Biochemist: The target is the minor capsid protein from Lactobacillales, or possibly one domain of it: MDSLYDHIAAEMPFLKLGYLGLEESLVMYPLPGSQTIVQFQDGSSDERLLYEIAYKSKSQQKIVDTMWQLTELLSHTDSLDGQGNTFQFIRLQVTNLPFLNNLDQQGYYTYLLDFSVEATILEKENVK

The starting design is a 66-residue minibinder: SMIQNKIAAQLIIKVLEYLFGPSPRFREAVERLKRMGPEAQAEFYRALMESGEDIEEALEEFLRRR

Where do they meet?

Structural biologist: The binder's first helix lies along a largely hydrophobic surface, formed by the target's strand residues Met28, Tyr51, Phe87, Phe115 and Val117 and helix residues Leu70 and Leu73. A target loop carrying Leu80, Asp81 and Gln83 borders it. All structures and binding outcomes here are computed, and none has been measured. Each variant is compared with the incumbent, the best design so far.

Biochemist: Take Q10L with Y45R. Binder Gln10 touches the target's Leu80 and hydrogen-bonds to its Asp81 backbone, while Tyr45, in the third helix, bonds to the target's Met28 backbone. What happens?

Structural biologist: Predicted binding is reduced, and the variant cannot be placed reliably. Leucine cannot make glutamine's hydrogen bond, and arginine brings charge near a methionine, so either could be responsible.

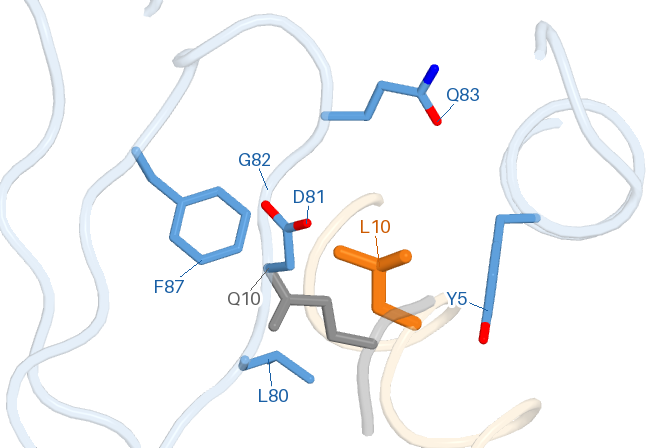
Q10L near target Leu80 and Asp81, with the old side chain gray, the new one orange and target residues blue. Each close-up shows one of several predicted models, with close polar atoms joined by dashes; only those that persist from model to model count as bonds in the text.

Biochemist: What about I7R with L11T? Both sit in the first helix, Ile7 against target Tyr51, Phe87 and Val117, and Leu11 against target Met28, Leu80 and Phe115.

Structural biologist: Predicted binding is greatly reduced, with no dependable pose. Putting a charge and a small polar residue against this greasy patch probably undermines the core of the interface.

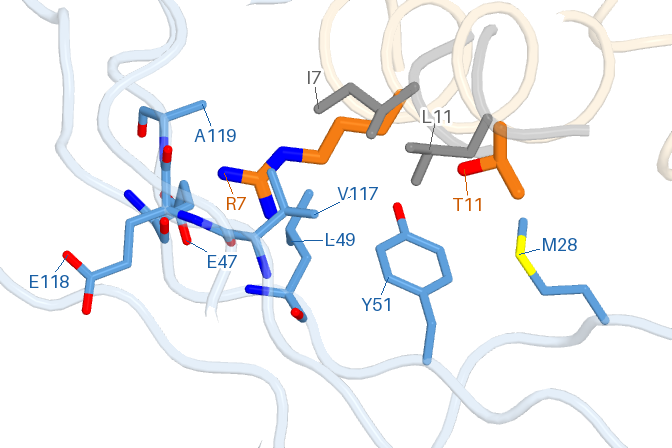
I7R and L11T with target Met28, Tyr51 and Val117.

Biochemist: And L19P? Leu19 lies at the end of that helix, on target Thr66 and Leu70.

Structural biologist: It reduces predicted binding and leaves the placement uncertain. Proline lacks leucine's reach and a backbone NH, so it may both lose packing and distort the helix.

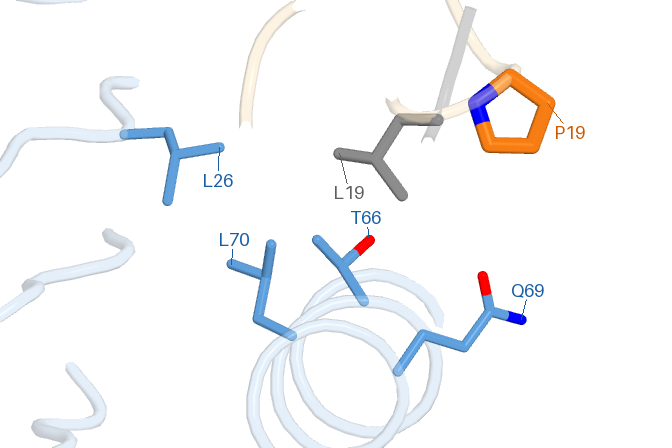
L19P beside target Thr66 and Leu70.

Biochemist: K6S with Q10N shortens two side chains. Lys6 only grazes target Gln83 and Thr86, and Gln10 bonds to the Asp81 backbone in the same loop.

Structural biologist: Predicted binding is reduced, without a trustworthy pose. Asparagine keeps the amide but may be too short to make the bond, though the serine could also contribute.

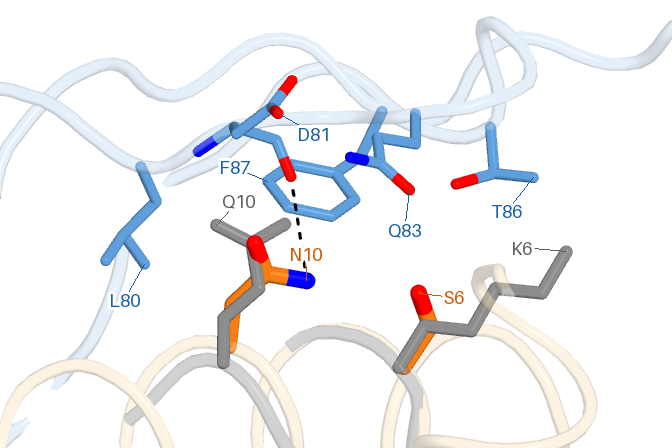
K6S and Q10N near target Asp81, Gln83 and Thr86.

Biochemist: Suppose Q4F accompanies Y45R, which removes the tyrosine on target Met28. Gln4 rests on target Pro30, Leu49 and Tyr51.

Structural biologist: The pair reduces predicted binding, and no clear docking emerges. Phenylalanine may be too bulky here, but both variants containing Y45R lose ground, so that mutation alone might explain it.

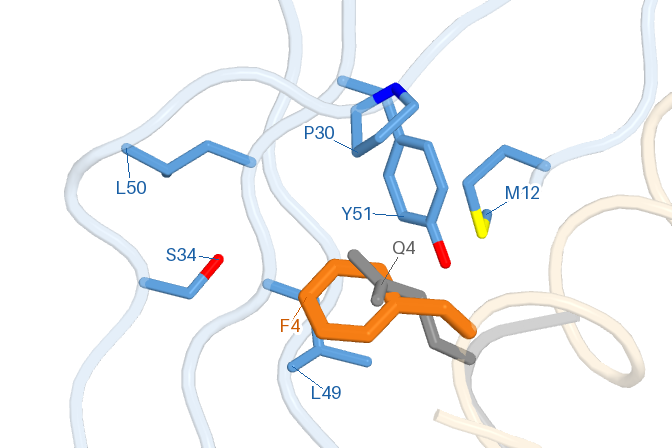
Q4F among target Pro30, Leu49 and Tyr51.

Biochemist: How about Q10A with V15A? Gln10 meets target Leu80 and Asp81, and Val15 meets target Leu70.

Structural biologist: Predicted binding is reduced, and the arrangement is unresolved. Alanine suits helices, but a methyl group probably replaces neither the hydrogen bond nor the valine's packing.

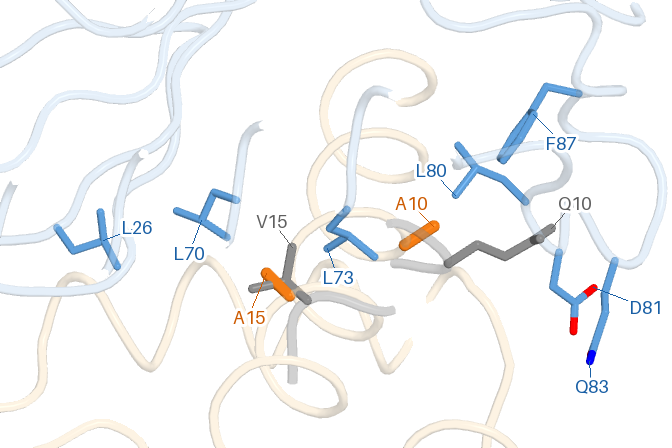
Q10A and V15A with target Leu70, Leu80 and Asp81.

Biochemist: Then L11F with G52L? Leu11 nestles among target Met28, Leu80 and Phe115, while Gly52, in a binder loop, has no lasting target contact.

Structural biologist: Here predicted binding is reduced, with no reliable model of the complex. The ring may crowd the pocket, or the loop may need glycine's flexibility.

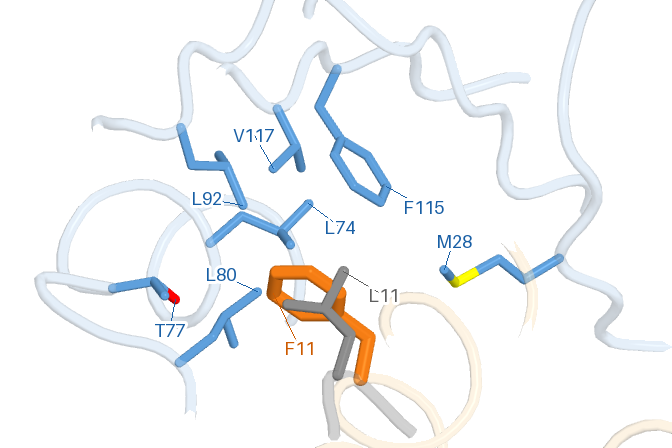
L11F with target Met28, Leu80 and Phe115.

Biochemist: What does L11M alone do in that pocket?

Structural biologist: Predicted binding is essentially unchanged. The pose shifts, and methionine keeps leucine's partners while also reaching target Leu92. A flexible hydrophobic chain seems to fit, but offers no clear advantage, so Leu11 stays.

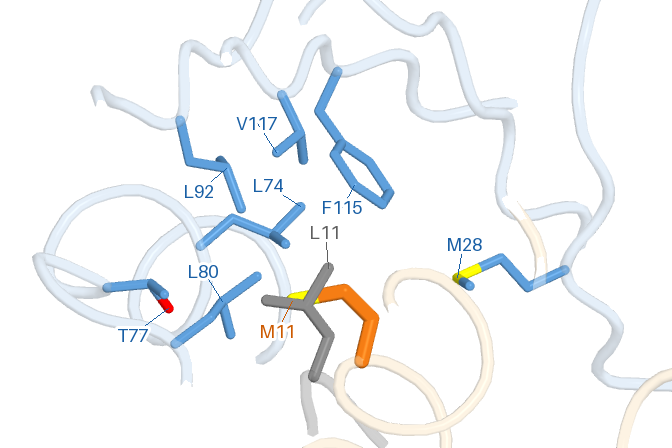
L11M with target Met28, Leu80, Leu92 and Phe115.

Biochemist: Consider Q10T with Y18F. Gln10 holds the target's Asp81 backbone, and Tyr18 lies against its Gln69 and Leu73.

Structural biologist: They leave predicted binding about unchanged, and neither is kept. Thr10 touches target Leu80 without the hydrogen bond, and Phe18 keeps tyrosine's partners. In the shifted pose, binder Leu11 gains target Tyr51, and binder Lys14 trades target Leu80 for Leu73. That repacking may offset the lost bond, which is apparently not indispensable.

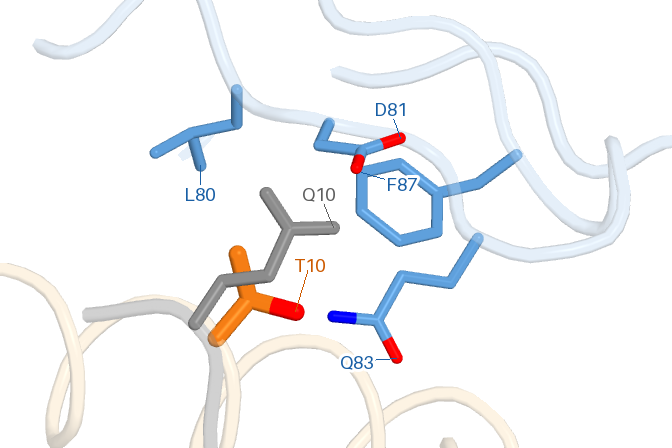
Q10T beside target Leu80 and Asp81.

Biochemist: And I55A, in the fourth helix, where isoleucine touches target Leu26?

Structural biologist: Again predicted binding is roughly unchanged, so the incumbent stands. The binder shifts, Ala55 forms a backbone-to-backbone hydrogen bond with target Lys16, and binder Ile3 reaches target Glu125. The Leu26 contact looks replaceable.

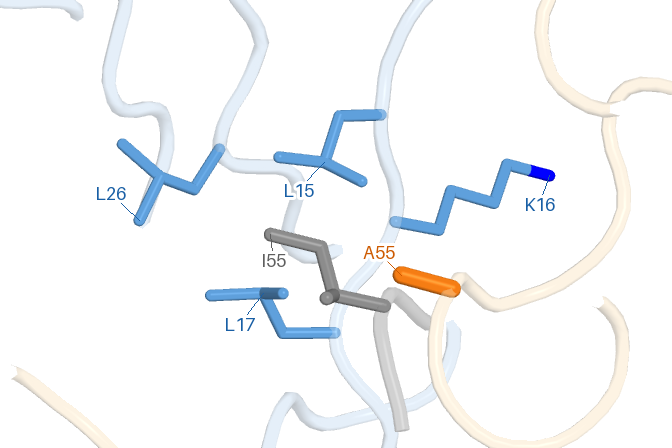
I55A near target Lys16 and Leu26.

Biochemist: P38M changes a proline in the third helix that sits against target Gln83.

Structural biologist: Predicted binding is reduced, and the pose becomes doubtful. The contacts offer little explanation, though proline's compact, rigid ring may help shape this part of the binder.

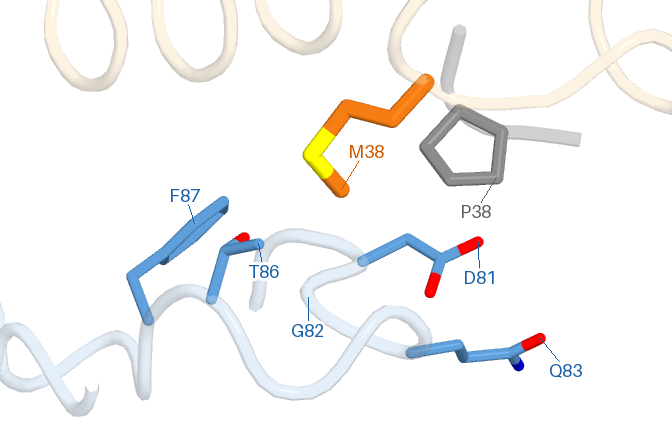
P38M near target Gln83 and Thr86.

Biochemist: What of L11Y, replacing the leucine on target Met28, Leu80 and Phe115?

Structural biologist: By itself it reduces predicted binding, leaving no convincing pose. Given the phenylalanine and methionine variants, the pocket probably prefers a nonaromatic hydrophobe. Tyrosine would also bury a hydroxyl.

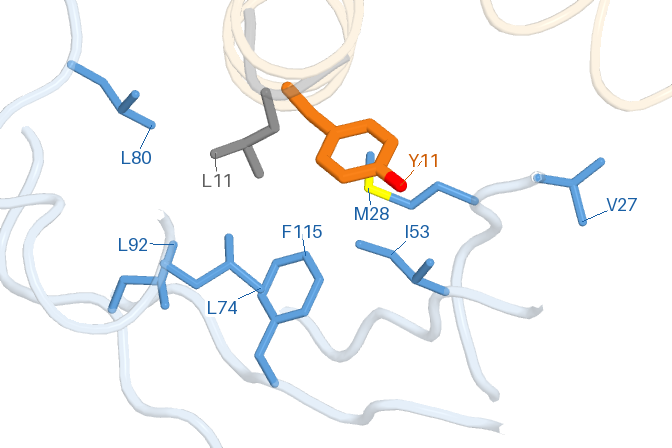
L11Y with target Met28, Leu80 and Phe115.

Biochemist: Y18E puts an acid where the ring lies on target Gln69 and Leu73. How does it fare?

Structural biologist: Predicted binding is improved, and this becomes the incumbent. In a shifted pose, Glu18 retains both partners and hydrogen-bonds to Gln69 through side chain and backbone, while binder Leu11 reaches target Leu92. This edge of the site seems to suit a polar tip on a chain that can still lean on leucine.

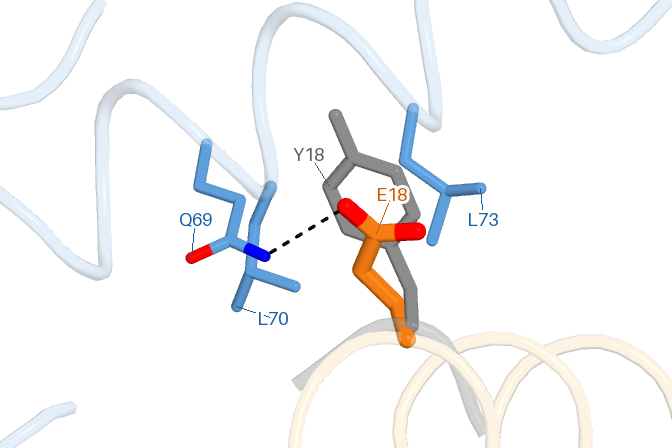
Y18E beside target Gln69 and Leu73.

Biochemist: With Glu18 in place, what about Q10L and L16Y? Gln10 still contacts target Leu80 and Asp81, and Leu16 has no consistent partner.

Structural biologist: Predicted binding is reduced. Leu10 touches target Leu80 and Phe87 but loses the hydrogen bond, and Tyr16 meets target Phe14. The binder moves, making some contacts elsewhere, but its Tyr45 stops packing against target Met28. The added hydrophobic contact apparently fails to cover those losses.

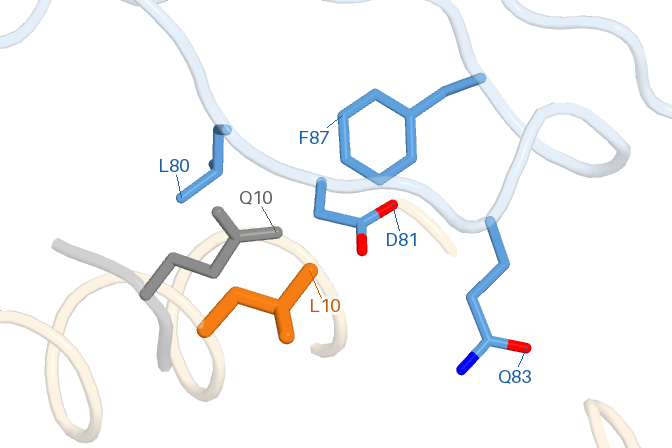
Q10L with target Leu80, Asp81 and Phe87.

Biochemist: And K14H with E57S? Lys14 lies along target Thr77 and Leu80, while Glu57, in the fourth helix, makes no regular target contact.

Structural biologist: Predicted binding is sharply reduced, and no credible pose remains. Histidine may be unable to mimic lysine's long aliphatic stem, although serine could also destabilize the binder's helix.

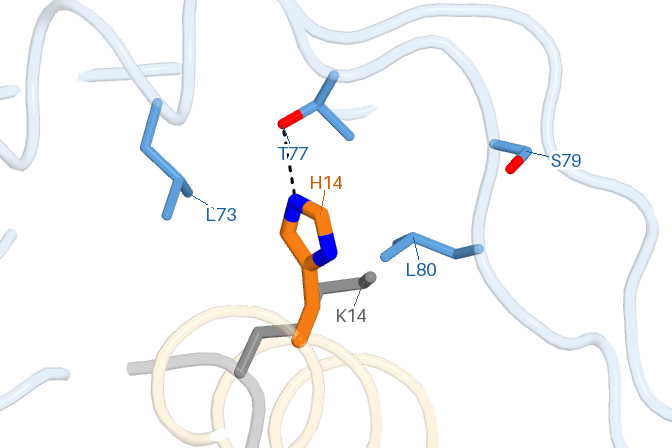
K14H near target Thr77 and Leu80.

Biochemist: Take I7Q with E60L. Ile7 sits on target Tyr51, Phe87 and Val117, and Glu60 has no settled contact.

Structural biologist: Together they reduce predicted binding. Gln7 keeps those neighbors and hydrogen-bonds to Tyr51, while Leu60 stays unengaged. But the pose shifts, binder Gln10 loses target Leu80 and Asp81, and binder Gln4 loses target Pro30. A polar group probably suits this hydrophobic spot poorly, even with a bonding partner.

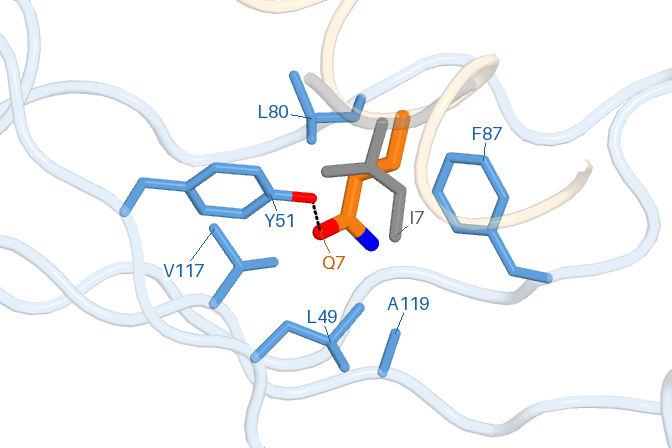
I7Q among target Tyr51, Phe87 and Val117.

Biochemist: What about Q4V with K6Y? Gln4 touches target Pro30 and Tyr51, bonding to the latter through its own backbone. Lys6 just brushes target Gln83 and Thr86.

Structural biologist: Predicted binding is greatly improved, making this the incumbent. Val4 preserves those interactions and adds target Leu49. Tyr6 lies against target Gln83 and Phe87 and hydrogen-bonds to the backbones of Asp81 and Gln83. The pose adjusts, with small gains and losses elsewhere. Tyrosine plausibly anchors the loop while valine fits the hydrophobic strand surface, but their contributions cannot be separated.

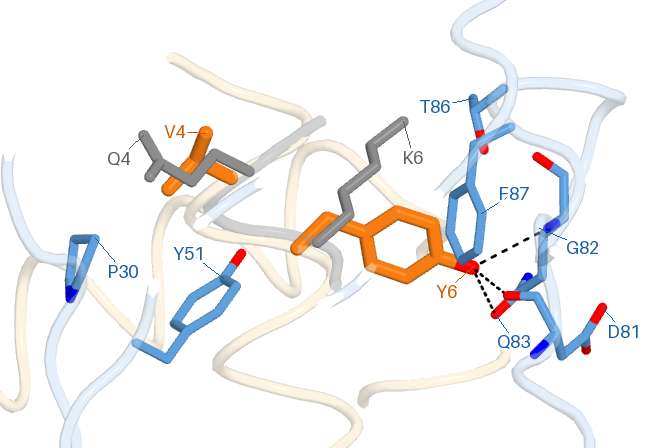
Q4V and K6Y with target Pro30, Tyr51, Asp81, Gln83 and Phe87.

Biochemist: On that background, L16Y with L19M? Leu16 now touches target Leu17, and Leu19 touches target Gln69, Leu70 and Leu73.

Structural biologist: Predicted binding is improved, and both are kept. Tyr16 has no stable target contact, and Met19 keeps leucine's partners. Binder Ile3 regains target Phe87, and binder Leu11 regains target Leu92. Methionine's flexibility may let the helix settle, but the contacts do not show which mutation helps.

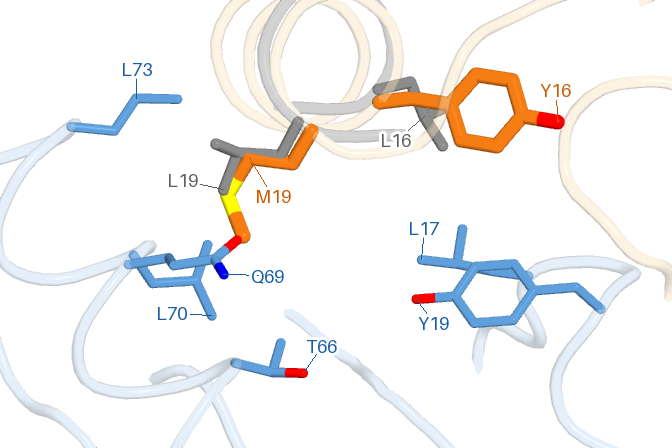
L16Y and L19M near target Leu17, Gln69, Leu70 and Leu73.

Biochemist: Which design is best overall?

Structural biologist: That one, carrying Q4V, K6Y, L16Y, Y18E and L19M. Its interface is confidently modelled, and predicted binding is greatly improved over the start: SMIVNYIAAQLIIKVYEEMFGPSPRFREAVERLKRMGPEAQAEFYRALMESGEDIEEALEEFLRRR

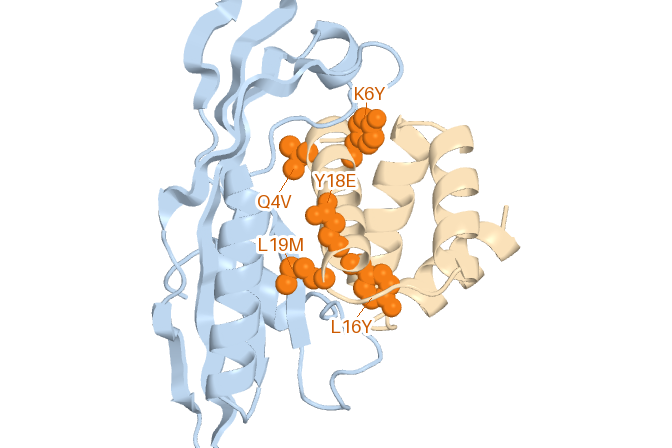
The final complex, with the target pale blue, the binder pale orange and the changed side chains as orange spheres.

Biochemist: So what does this target want from a binder?

Structural biologist: The predictions favor a helix with an aliphatic face: Ile7 on target Tyr51, Phe87 and Val117, and leucine or methionine at binder position 11 on target Met28, Leu80 and Phe115. Binder Ile3, Val4, Val15 and Met19 extend that face.

Along the edges, they favor side chains that both pack and hydrogen-bond: Tyr6 and Gln10 at the target's Asp81 loop, and Tyr45 at its Met28 backbone. Glutamate is preferred at binder position 18, although its bonds to target Gln69 are absent from the final model. Binder Lys14 and Pro38 seem worth keeping.

They disfavor aromatic rings at binder position 11, polar or charged residues in the hydrophobic center, and proline at position 19. Many of these preferences rest on paired mutations, so they are less certain for any single position.